Interviewer: The target is the phage gp6-like head-tail connector protein from Ligilactobacillus equi: MLSSDFKFDEAVADVQKKISMFPAITDTLTKFDTDSLQFLSTEALKQAGMDGFNDDNVIMPAALLVAHYCALSADTSGNIQEQTADVLTQKFFDRNGSDNFLVEYKRLKKSISRGVIRFL

The starting nanobody, numbered sequentially along its chain, is: DVQLVESGGGLVQPGGSLRLSCAASGRTSSIIMSGWFRQAPGKAREFVVAIIKDKRIGDAVSLEGRFTISRDNAKNTVYLQINSLRPEDTAVYYCASADYAVFDSRMKESDFDYWGQGTLVTVSS

Here is the predicted structure of the unmutated complex.
């Protein structure tokens, strides 16, 4: 869970730095409008926080979610501005894909759940 | 490491044009993002424009206006074309780069890891 004073602007930059280290994803990112990438990165951080990641471990999961969305959009125009807010929200949180980014996201989410159940 | 060397600065007249160069050497294959900053006398250093792959990044004034960034990968060189020069463009111009990308129209100095020493552009009145 993200803290109430979480620094989204700094975290968005960190998310983008993380995913930009993969050249094929960077090529896809250059096709998106900058404001759309800021929006997607922010929403990925919010979703990862709701899924149980915290200020210290949210960056990699959020980067995987953005990469997943980019993979889903690779066969379309990549023009997110033309989509309604409702369509963009559904597409961003689509969990039905089987790409490697979503698989790794689910693996990370499962690993933090084991830590949350600790006693003593 | 990466080393950056700017060149092409000098004295120009108002309304003129100038092309600055930033030659990179060392571990240049890791560079993903390059950009230009400038520092006028007595002012803080400010972001001008950047390039990631073939995508130019900057605010609408910089991109639509007088500043154009470009890249020649074969020469490991980034350029800044400055047109319609004005006295307020007088500054030291710095080249910067990073091994990652940040897609933000107003980048910060902290977004870049490698810096040149700067080249002076003076626009006489």
């Amino acid at each position: 869970m993200l803290s109430s004073d979480f620094k989204f602007d700094e975290a968005v930059a960190d998310v983008q730095k993380k995913i930009s280290m993969f050249p094929a994803i960077t090529d896809t990112l250059t096709k998106f409008d900058t404001d759309s990438l800021q929006f997607l990165s922010t929403e990925a951080l919010k979703q990862a926080g709701m899924d149980g990641f915290n200020d210290d471990n949210v960056i990699m999961p959020a980067a995987l979610l953005v990469a997943h969305y980019c993979a889903l959009s690779a066969d379309t125009s990549g023009n997110i501005q033309e989509q309604t807010a409702d369509v963009l929200t559904q597409k961003f949180f689509d969990r039905n894909g089987s790409d490697n980014f979503l698989v790794e996201y689910k693996r990370l989410k499962k690993s933090i759940s084991r830590g949350v159940i600790r006693f003593l | 490491d990466v080393q950056l060397v700017e060149s092409g600065g000098g004295l120009v007249q108002p309304g003129g044009s100038l092309r600055l160069s930033c030659a990179a050497s060392g571990r240049t294959s890791s560079i993903i993002m390059s950009g230009w900053f400038r520092q006028a006398p007595g002012k803080a250093r400010e972001f001008v424009v950047a390039i990631i792959k073939d995508k130019r990044i900057g605010d609408a004034v910089s991109l639509e206006g007088r500043f154009t960034i470009s890249r020649d990968n074969a020469k490991n060189t980034v350029y800044l074309q400055i047109n319609s020069l004005r006295p307020e463009d007088t500054a030291v111009y710095y080249c910067a780069s990073a091994d990652y990308a940040v897609f933000d129209s107003r980048m910060k100095e902290s977004d870049f890891d490698y810096w040149g020493q700067g080249t002076l552009v003076t626009v006489s009145s």

Designer: All the structures and binding effects here come from computation, and none has been measured.

Interviewer: The first round is I57Y, in the binder's CDR2, where Ile57 only grazes the target's Thr34. Is binding better afterward, or not?

Designer: Better, yes, as predicted. Tyr57 rests against Thr34, probably because the larger ring spans a gap that isoleucine leaves. The binder's Phe103 loses its contact with Thr30 and its backbone hydrogen bond to Gln38, but the variant still becomes the working design.

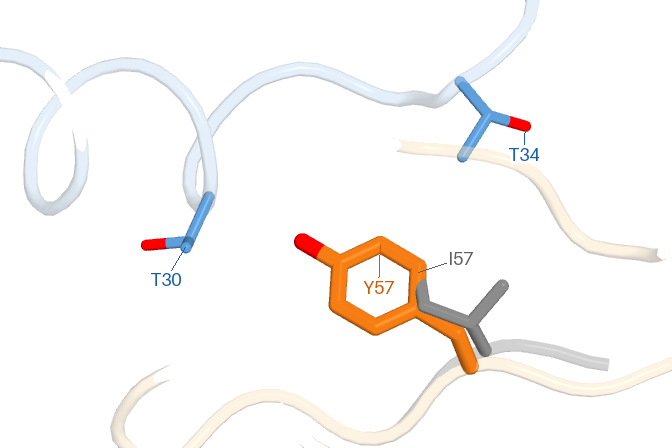
I57Y beside the target's Thr30 and Thr34, with the old side chain gray, the new one orange and target residues blue. Only one of the repeated predictions is pictured each time, with dashes for its possible hydrogen bonds; a bond that most other predictions lack is treated as absent in the text.

Interviewer: Next is A101G in CDR3. Ala101 hydrogen-bonds through its backbone to the target's Ser20 and to the backbone of Lys17. Would the mutation leave the binder binding any differently from the working design?

Designer: Yes, far more weakly in the prediction, with no reliable placement on the target. Glycine keeps the same backbone groups, so its extra flexibility may unsettle the loop that presents them. Ala101 stays.

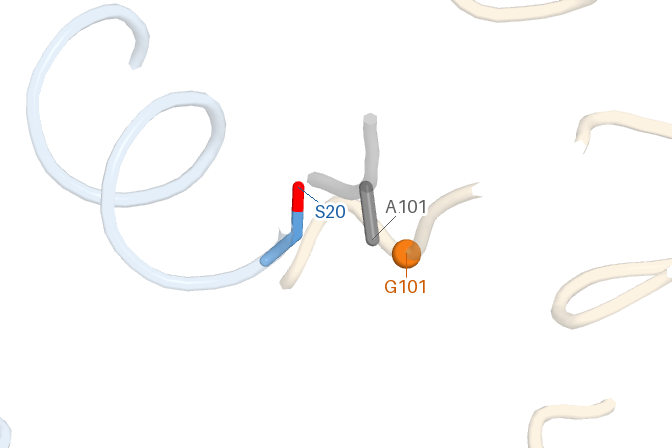
A101G with the target's Ser20.

Interviewer: Now take I32P in CDR1 with F103L in CDR3. Ile32 brushes the target's Ser20 and Thr26. Phe103 lies against Gln16, Thr26, Leu29 and Leu37, and its backbone hydrogen-bonds to Gln16. Does the pair hurt binding?

Designer: Yes, it hurts predicted binding badly, and the complex becomes uncertain. Leucine may underfill that partly hydrophobic patch, or proline may distort CDR1. Neither is kept.

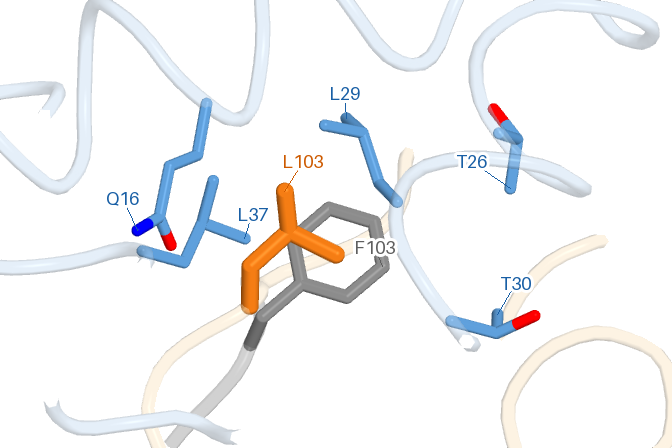
F103L laid onto the earlier design's pose, among the target's Gln16, Thr26, Leu29, Thr30 and Leu37.

Interviewer: The binder's Tyr100, in CDR3, leans on the target's Lys17. Is binding gained or reduced with Y100Q?

Designer: Reduced, by the computation. Gln100 still meets Lys17, and the binder's Asp111 gains a salt bridge to that lysine. A broad ring presumably supports lysine's long side chain better than glutamine does, so Tyr100 remains.

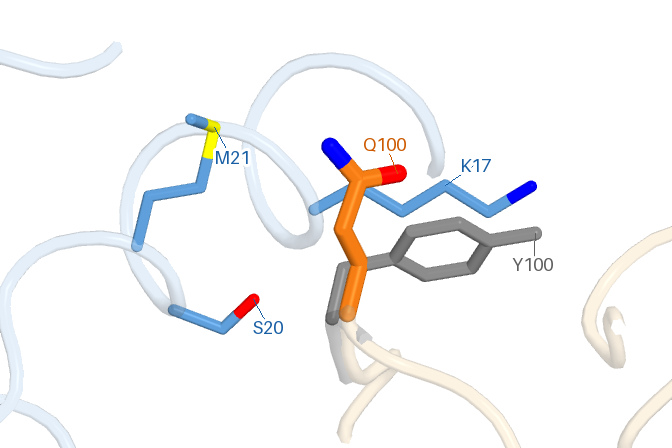
Y100Q near the target's Lys17, Ser20 and Met21.

Interviewer: This round combines I32M with F103L, replacing the same light CDR1 contact and the ring against the target's Leu29 and Leu37. Can the variant out-bind the working design?

Designer: No, it's predicted to fall far short, again without a dependable binding position, and it's dropped. F103L is common to both pairs, which makes it the suspect, but Ile32 changes each time too.

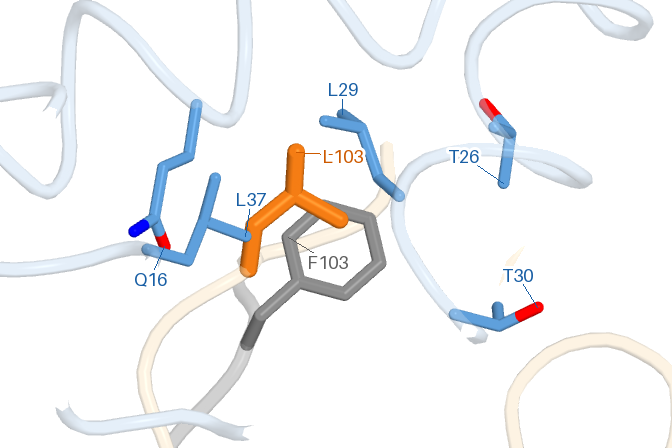
F103L overlaid on the earlier design's pose, with the target's Gln16, Thr26, Leu29, Thr30 and Leu37.

Interviewer: In CDR2, Lys53 lies along the target's Thr26, Asp27 and Thr30, forming a salt bridge with Asp27. Judge the K53G variant: does binding drop?

Designer: Yes, modelled binding drops. Gly53 makes no lasting contact, and the binder's Val102 leaves the target's Ala13. Lysine probably matters both for its charge and for the hydrocarbon stretch covering the threonines, so it stays.

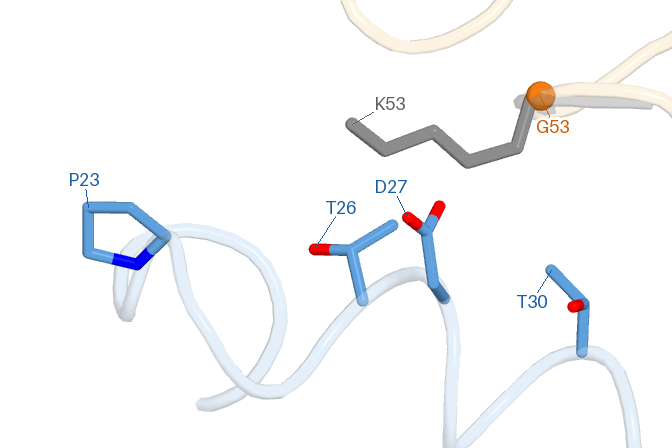
K53G facing the target's Pro23, Thr26, Asp27 and Thr30.

Interviewer: Y100F and D111N come together in CDR3. Tyr100 rests on the target's Lys17, which Asp111 only just reaches. Is binding better, or not?

Designer: Not. It's predicted to be far worse, with no trustworthy arrangement of the complex. The pair removes a hydroxyl and a negative charge near the positive lysine, and either loss could matter. Both are set aside.

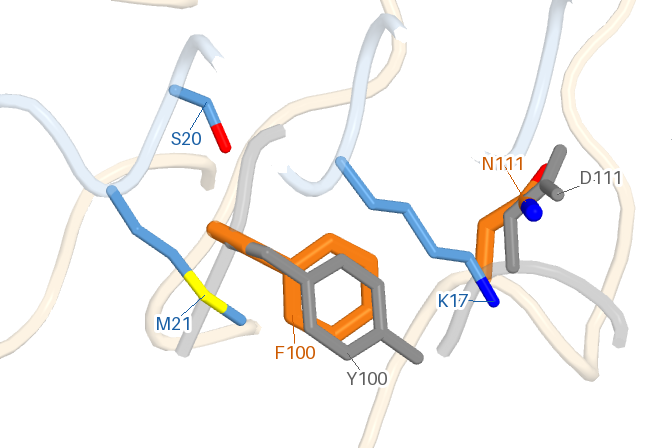
Y100F and D111N with the target's Lys17, Ser20 and Met21.

Interviewer: Then come D104H and S105D, also in CDR3. Asp104 skims the target's Thr34 and Gln38, and Ser105 skims Thr34. Would these change how the binder binds?

Designer: Yes, it's expected to bind more strongly. His104 remains at the fringe, while Asp105 hydrogen-bonds to Thr34, although the binder's Val102 loses touch with Ala13. A carboxylate is a good partner for threonine's hydroxyl, but I can't divide the credit between the mutations. Both enter the working design.

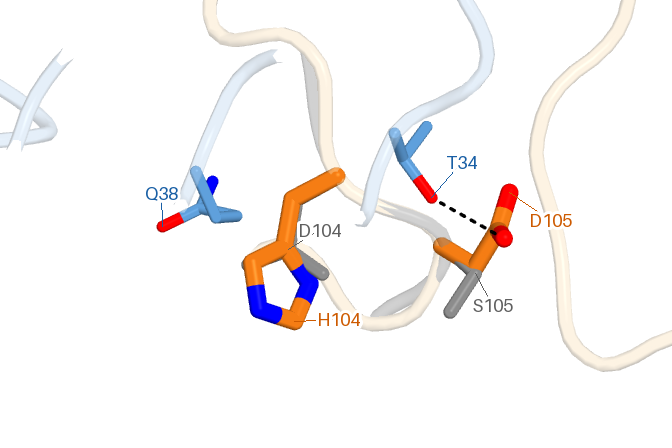
D104H and S105D beside the target's Thr34 and Gln38.

Interviewer: Ser110 in CDR3 has only a glancing contact with the target's Lys17. Does S110N hurt binding?

Designer: No, computed binding is essentially unchanged. Asn110 makes a backbone hydrogen bond to Lys17, and the binder's Val102 returns to Ala13. These added contacts bring no clear benefit, so Ser110 is retained.

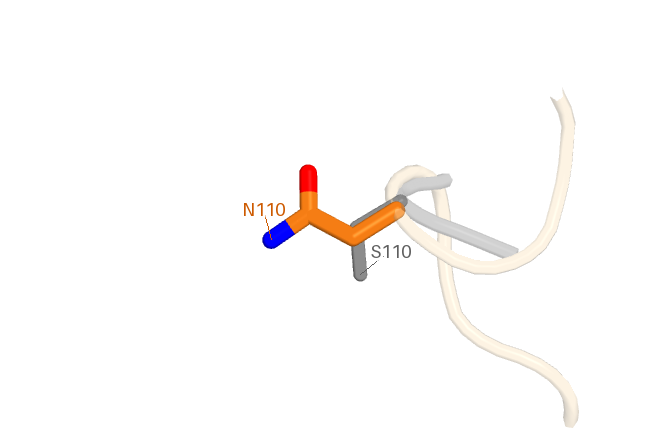
S110N, with no target residue close enough to be drawn.

Interviewer: The binder's Asp105 hydrogen-bonds to the target's Thr34, while Ser110 grazes Lys17. Is binding gained or reduced with D105H and S110E?

Designer: Reduced, in the prediction. His105 touches Thr34 without the hydrogen bond, and Glu110 hardly reaches Lys17 despite its opposite charge. The binder's Val102 regains Ala13. The missing bond is a plausible cause, though not an isolated one, and the working design stands.

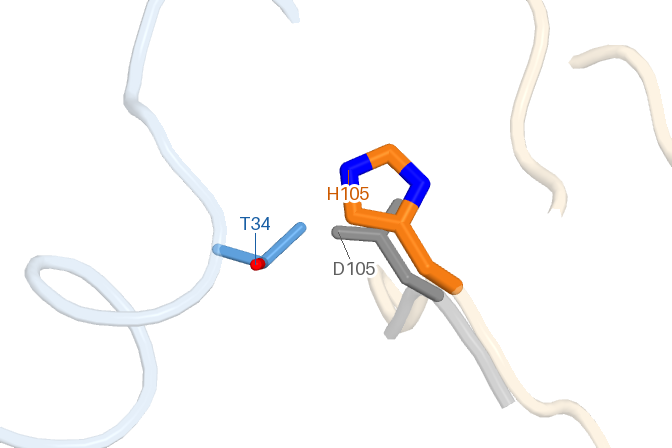
D105H next to the target's Thr34.

Interviewer: What about Y100Q with S110G? Tyr100 sits against the target's Lys17, and Ser110 is at that lysine's edge. Can this variant out-bind the working design?

Designer: No, the modelling puts it far behind. Gln100 keeps contact with Lys17, Gly110 stays marginal and Val102 meets the target's Ala13, but the binder's Asp105 loses its hydrogen bond to Thr34. Y100Q is already unfavorable alone, and glycine may loosen the loop further. Neither carries forward.

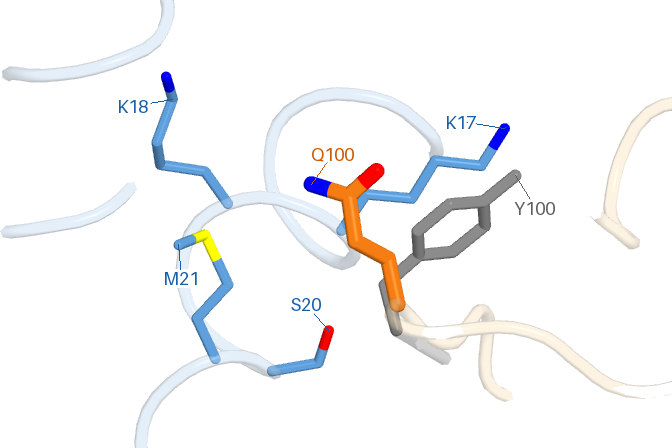
Y100Q with the target's Lys17, Lys18, Ser20 and Met21.

Interviewer: Consider R56P with D111W. Arg56 in CDR2 has no persistent contact with the target, and Asp111 in CDR3 brushes Lys17. Judge this variant: does binding drop?

Designer: No, predicted binding climbs. Trp111 settles against the target's Ala13, as does Val102, while Pro56 stays clear of the target. The large indole probably covers extra nonpolar surface, and proline might stiffen CDR2, so either could contribute. Both join the working design.

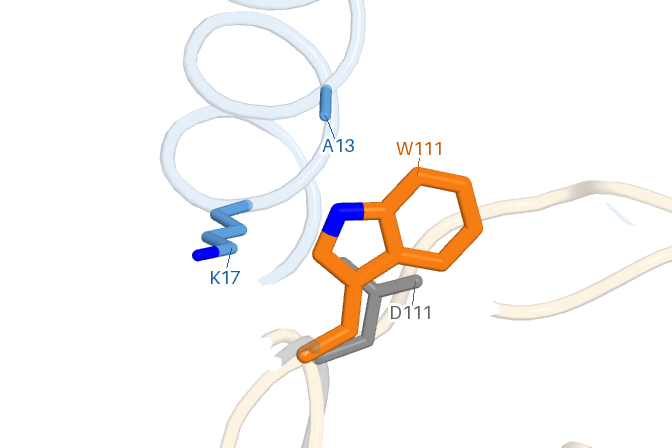
D111W near the target's Ala13 and Lys17.

Interviewer: Next are Y100F and D105E. Tyr100 lies on the target's Lys17, and Asp105 nestles against Thr34 and hydrogen-bonds to it. Is binding better after these, or not?

Designer: Not. It's computed to be much worse. Phe100 still meets Lys17, and Glu105 touches Thr34 but loses the hydrogen bond, perhaps because it's too long. Both variants containing Y100F fare poorly, hinting that tyrosine's hydroxyl matters, although that mutation never appears alone. The pair is rejected.

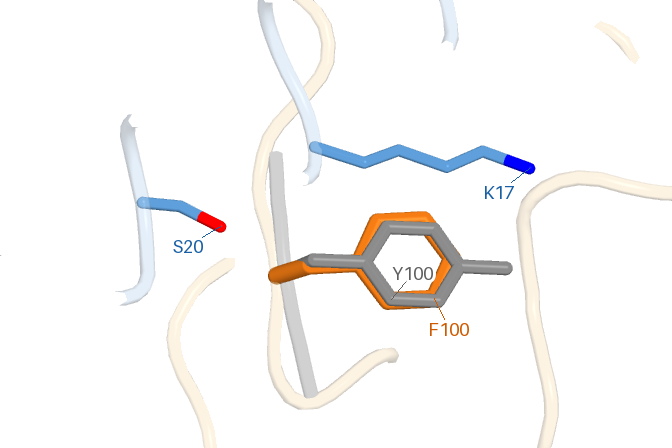
Y100F beside the target's Lys17 and Ser20.

Interviewer: K53H comes with F103M. Lys53 has the salt bridge to the target's Asp27 and lies along Thr26 and Thr30. Phe103 contacts Gln16, Thr26, Leu29 and Leu37. Would the binder bind any differently?

Designer: Yes, more weakly, as modelled. His53 keeps Thr26, trades the salt bridge for a hydrogen bond to Asp27 and loses Thr30. Met103 retains the backbone bond to Gln16 and the other neighbors, but no longer presses against Gln16. The binder's Ala101 also loses its backbone bond to Lys17. Each replacement looks like a partial substitute, and neither is adopted.

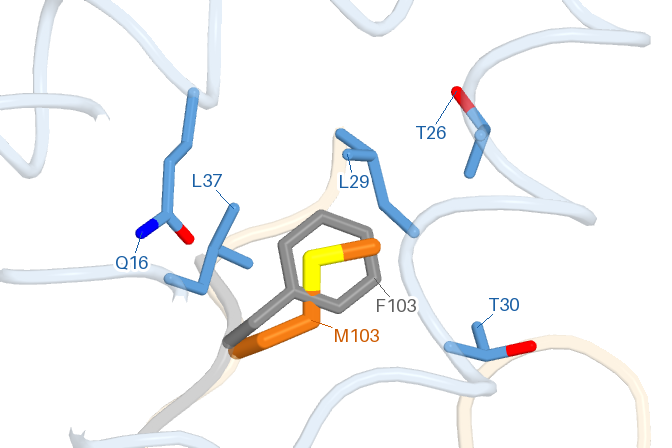
F103M among the target's Gln16, Thr26, Leu29, Thr30 and Leu37.

Interviewer: Now Y100R and F103Q replace the binder's ring on the target's Lys17 and its ring against Leu29 and Leu37. Does that hurt binding?

Designer: Yes, the predicted harm is large, and no convincing binding position emerges. Arginine would put a positive charge beside lysine, and glutamine a polar group against leucines. Either could be responsible, and both rings stay.

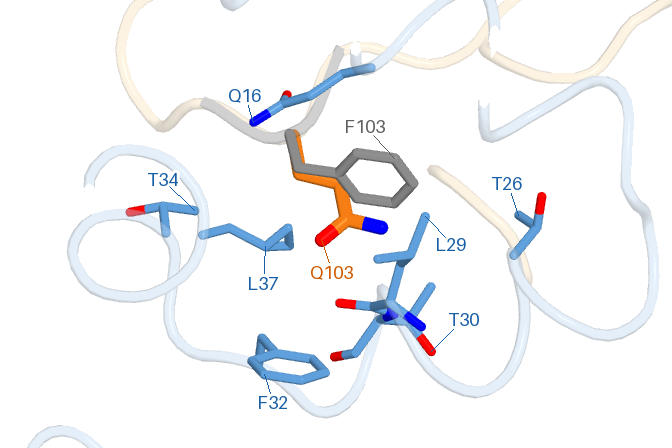
F103Q laid onto the earlier design's pose, with the target's Gln16, Thr26, Leu29, Thr30, Phe32, Thr34 and Leu37.

Interviewer: Take F103Q with D105Q. Phe103 occupies the patch formed by the target's Gln16, Thr26, Leu29 and Leu37, and Asp105 hydrogen-bonds to Thr34. Is binding gained or reduced?

Designer: Greatly reduced, the prediction says. Gln103 keeps the backbone bond to Gln16, touches Leu37 and hydrogen-bonds to the backbone of the target's Leu29, Thr30 and Phe32. But it loses the ring's other close contacts, Gln105 scarcely reaches Thr34, and the binder's Ala101 loses its backbone bond to Lys17. The new polar bonds apparently can't repay those losses, so the pair is discarded.

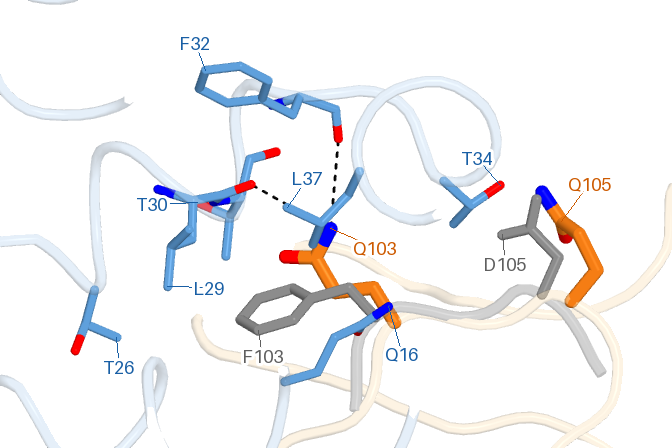
F103Q and D105Q with the target's Gln16, Thr26, Leu29, Thr30, Phe32, Thr34 and Leu37.

Interviewer: Which design is best overall?

Designer: The one carrying R56P, I57Y, D104H, S105D and D111W. It has a confidently modelled interface and is predicted to bind far better than the start: DVQLVESGGGLVQPGGSLRLSCAASGRTSSIIMSGWFRQAPGKAREFVVAIIKDKPYGDAVSLEGRFTISRDNAKNTVYLQINSLRPEDTAVYYCASADYAVFHDRMKESWFDYWGQGTLVTVSS

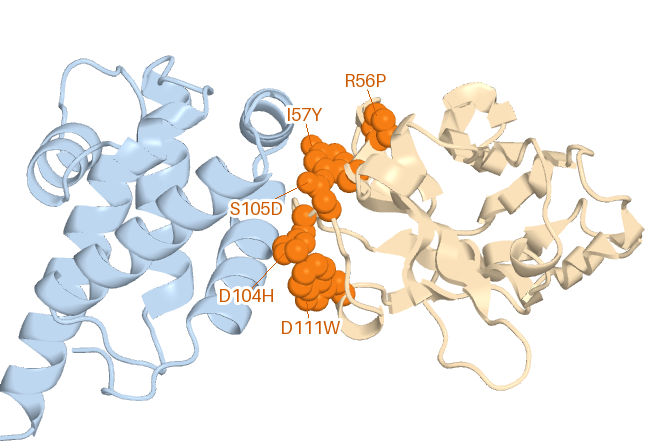
The whole final complex, with the target pale blue, the binder pale orange and side chains that differ from the start as orange spheres.

Interviewer: What does this target want from a binder?

Designer: The predictions favor a CDR3 fitted to its largely helical surface. That means Tyr100 against the target's Lys17, Ala101 making backbone bonds to Lys17 and Ser20, and Val102 against Ala13 and Lys17. They also favor an aromatic Phe103 against Leu29 and Leu37, though its replacements always come with another mutation.

In CDR2, they favor a long, positive Lys53 opposite the target's Asp27 and a broad Tyr57 on Thr34, with Lys55 bonding to the backbone of Thr30 and Phe32. A short hydrogen-bond acceptor, Asp105, seems to suit Thr34, and a bulky Trp111 seems to suit Ala13, though these arrive alongside His104 and Pro56 respectively.

They disfavor glycine at binder positions 53 and 101, glutamine at 100, and the combinations that replace Tyr100, Phe103 or Asp105. An extra hydrogen bond is not by itself enough to improve predicted binding, particularly when it costs close nonpolar contact.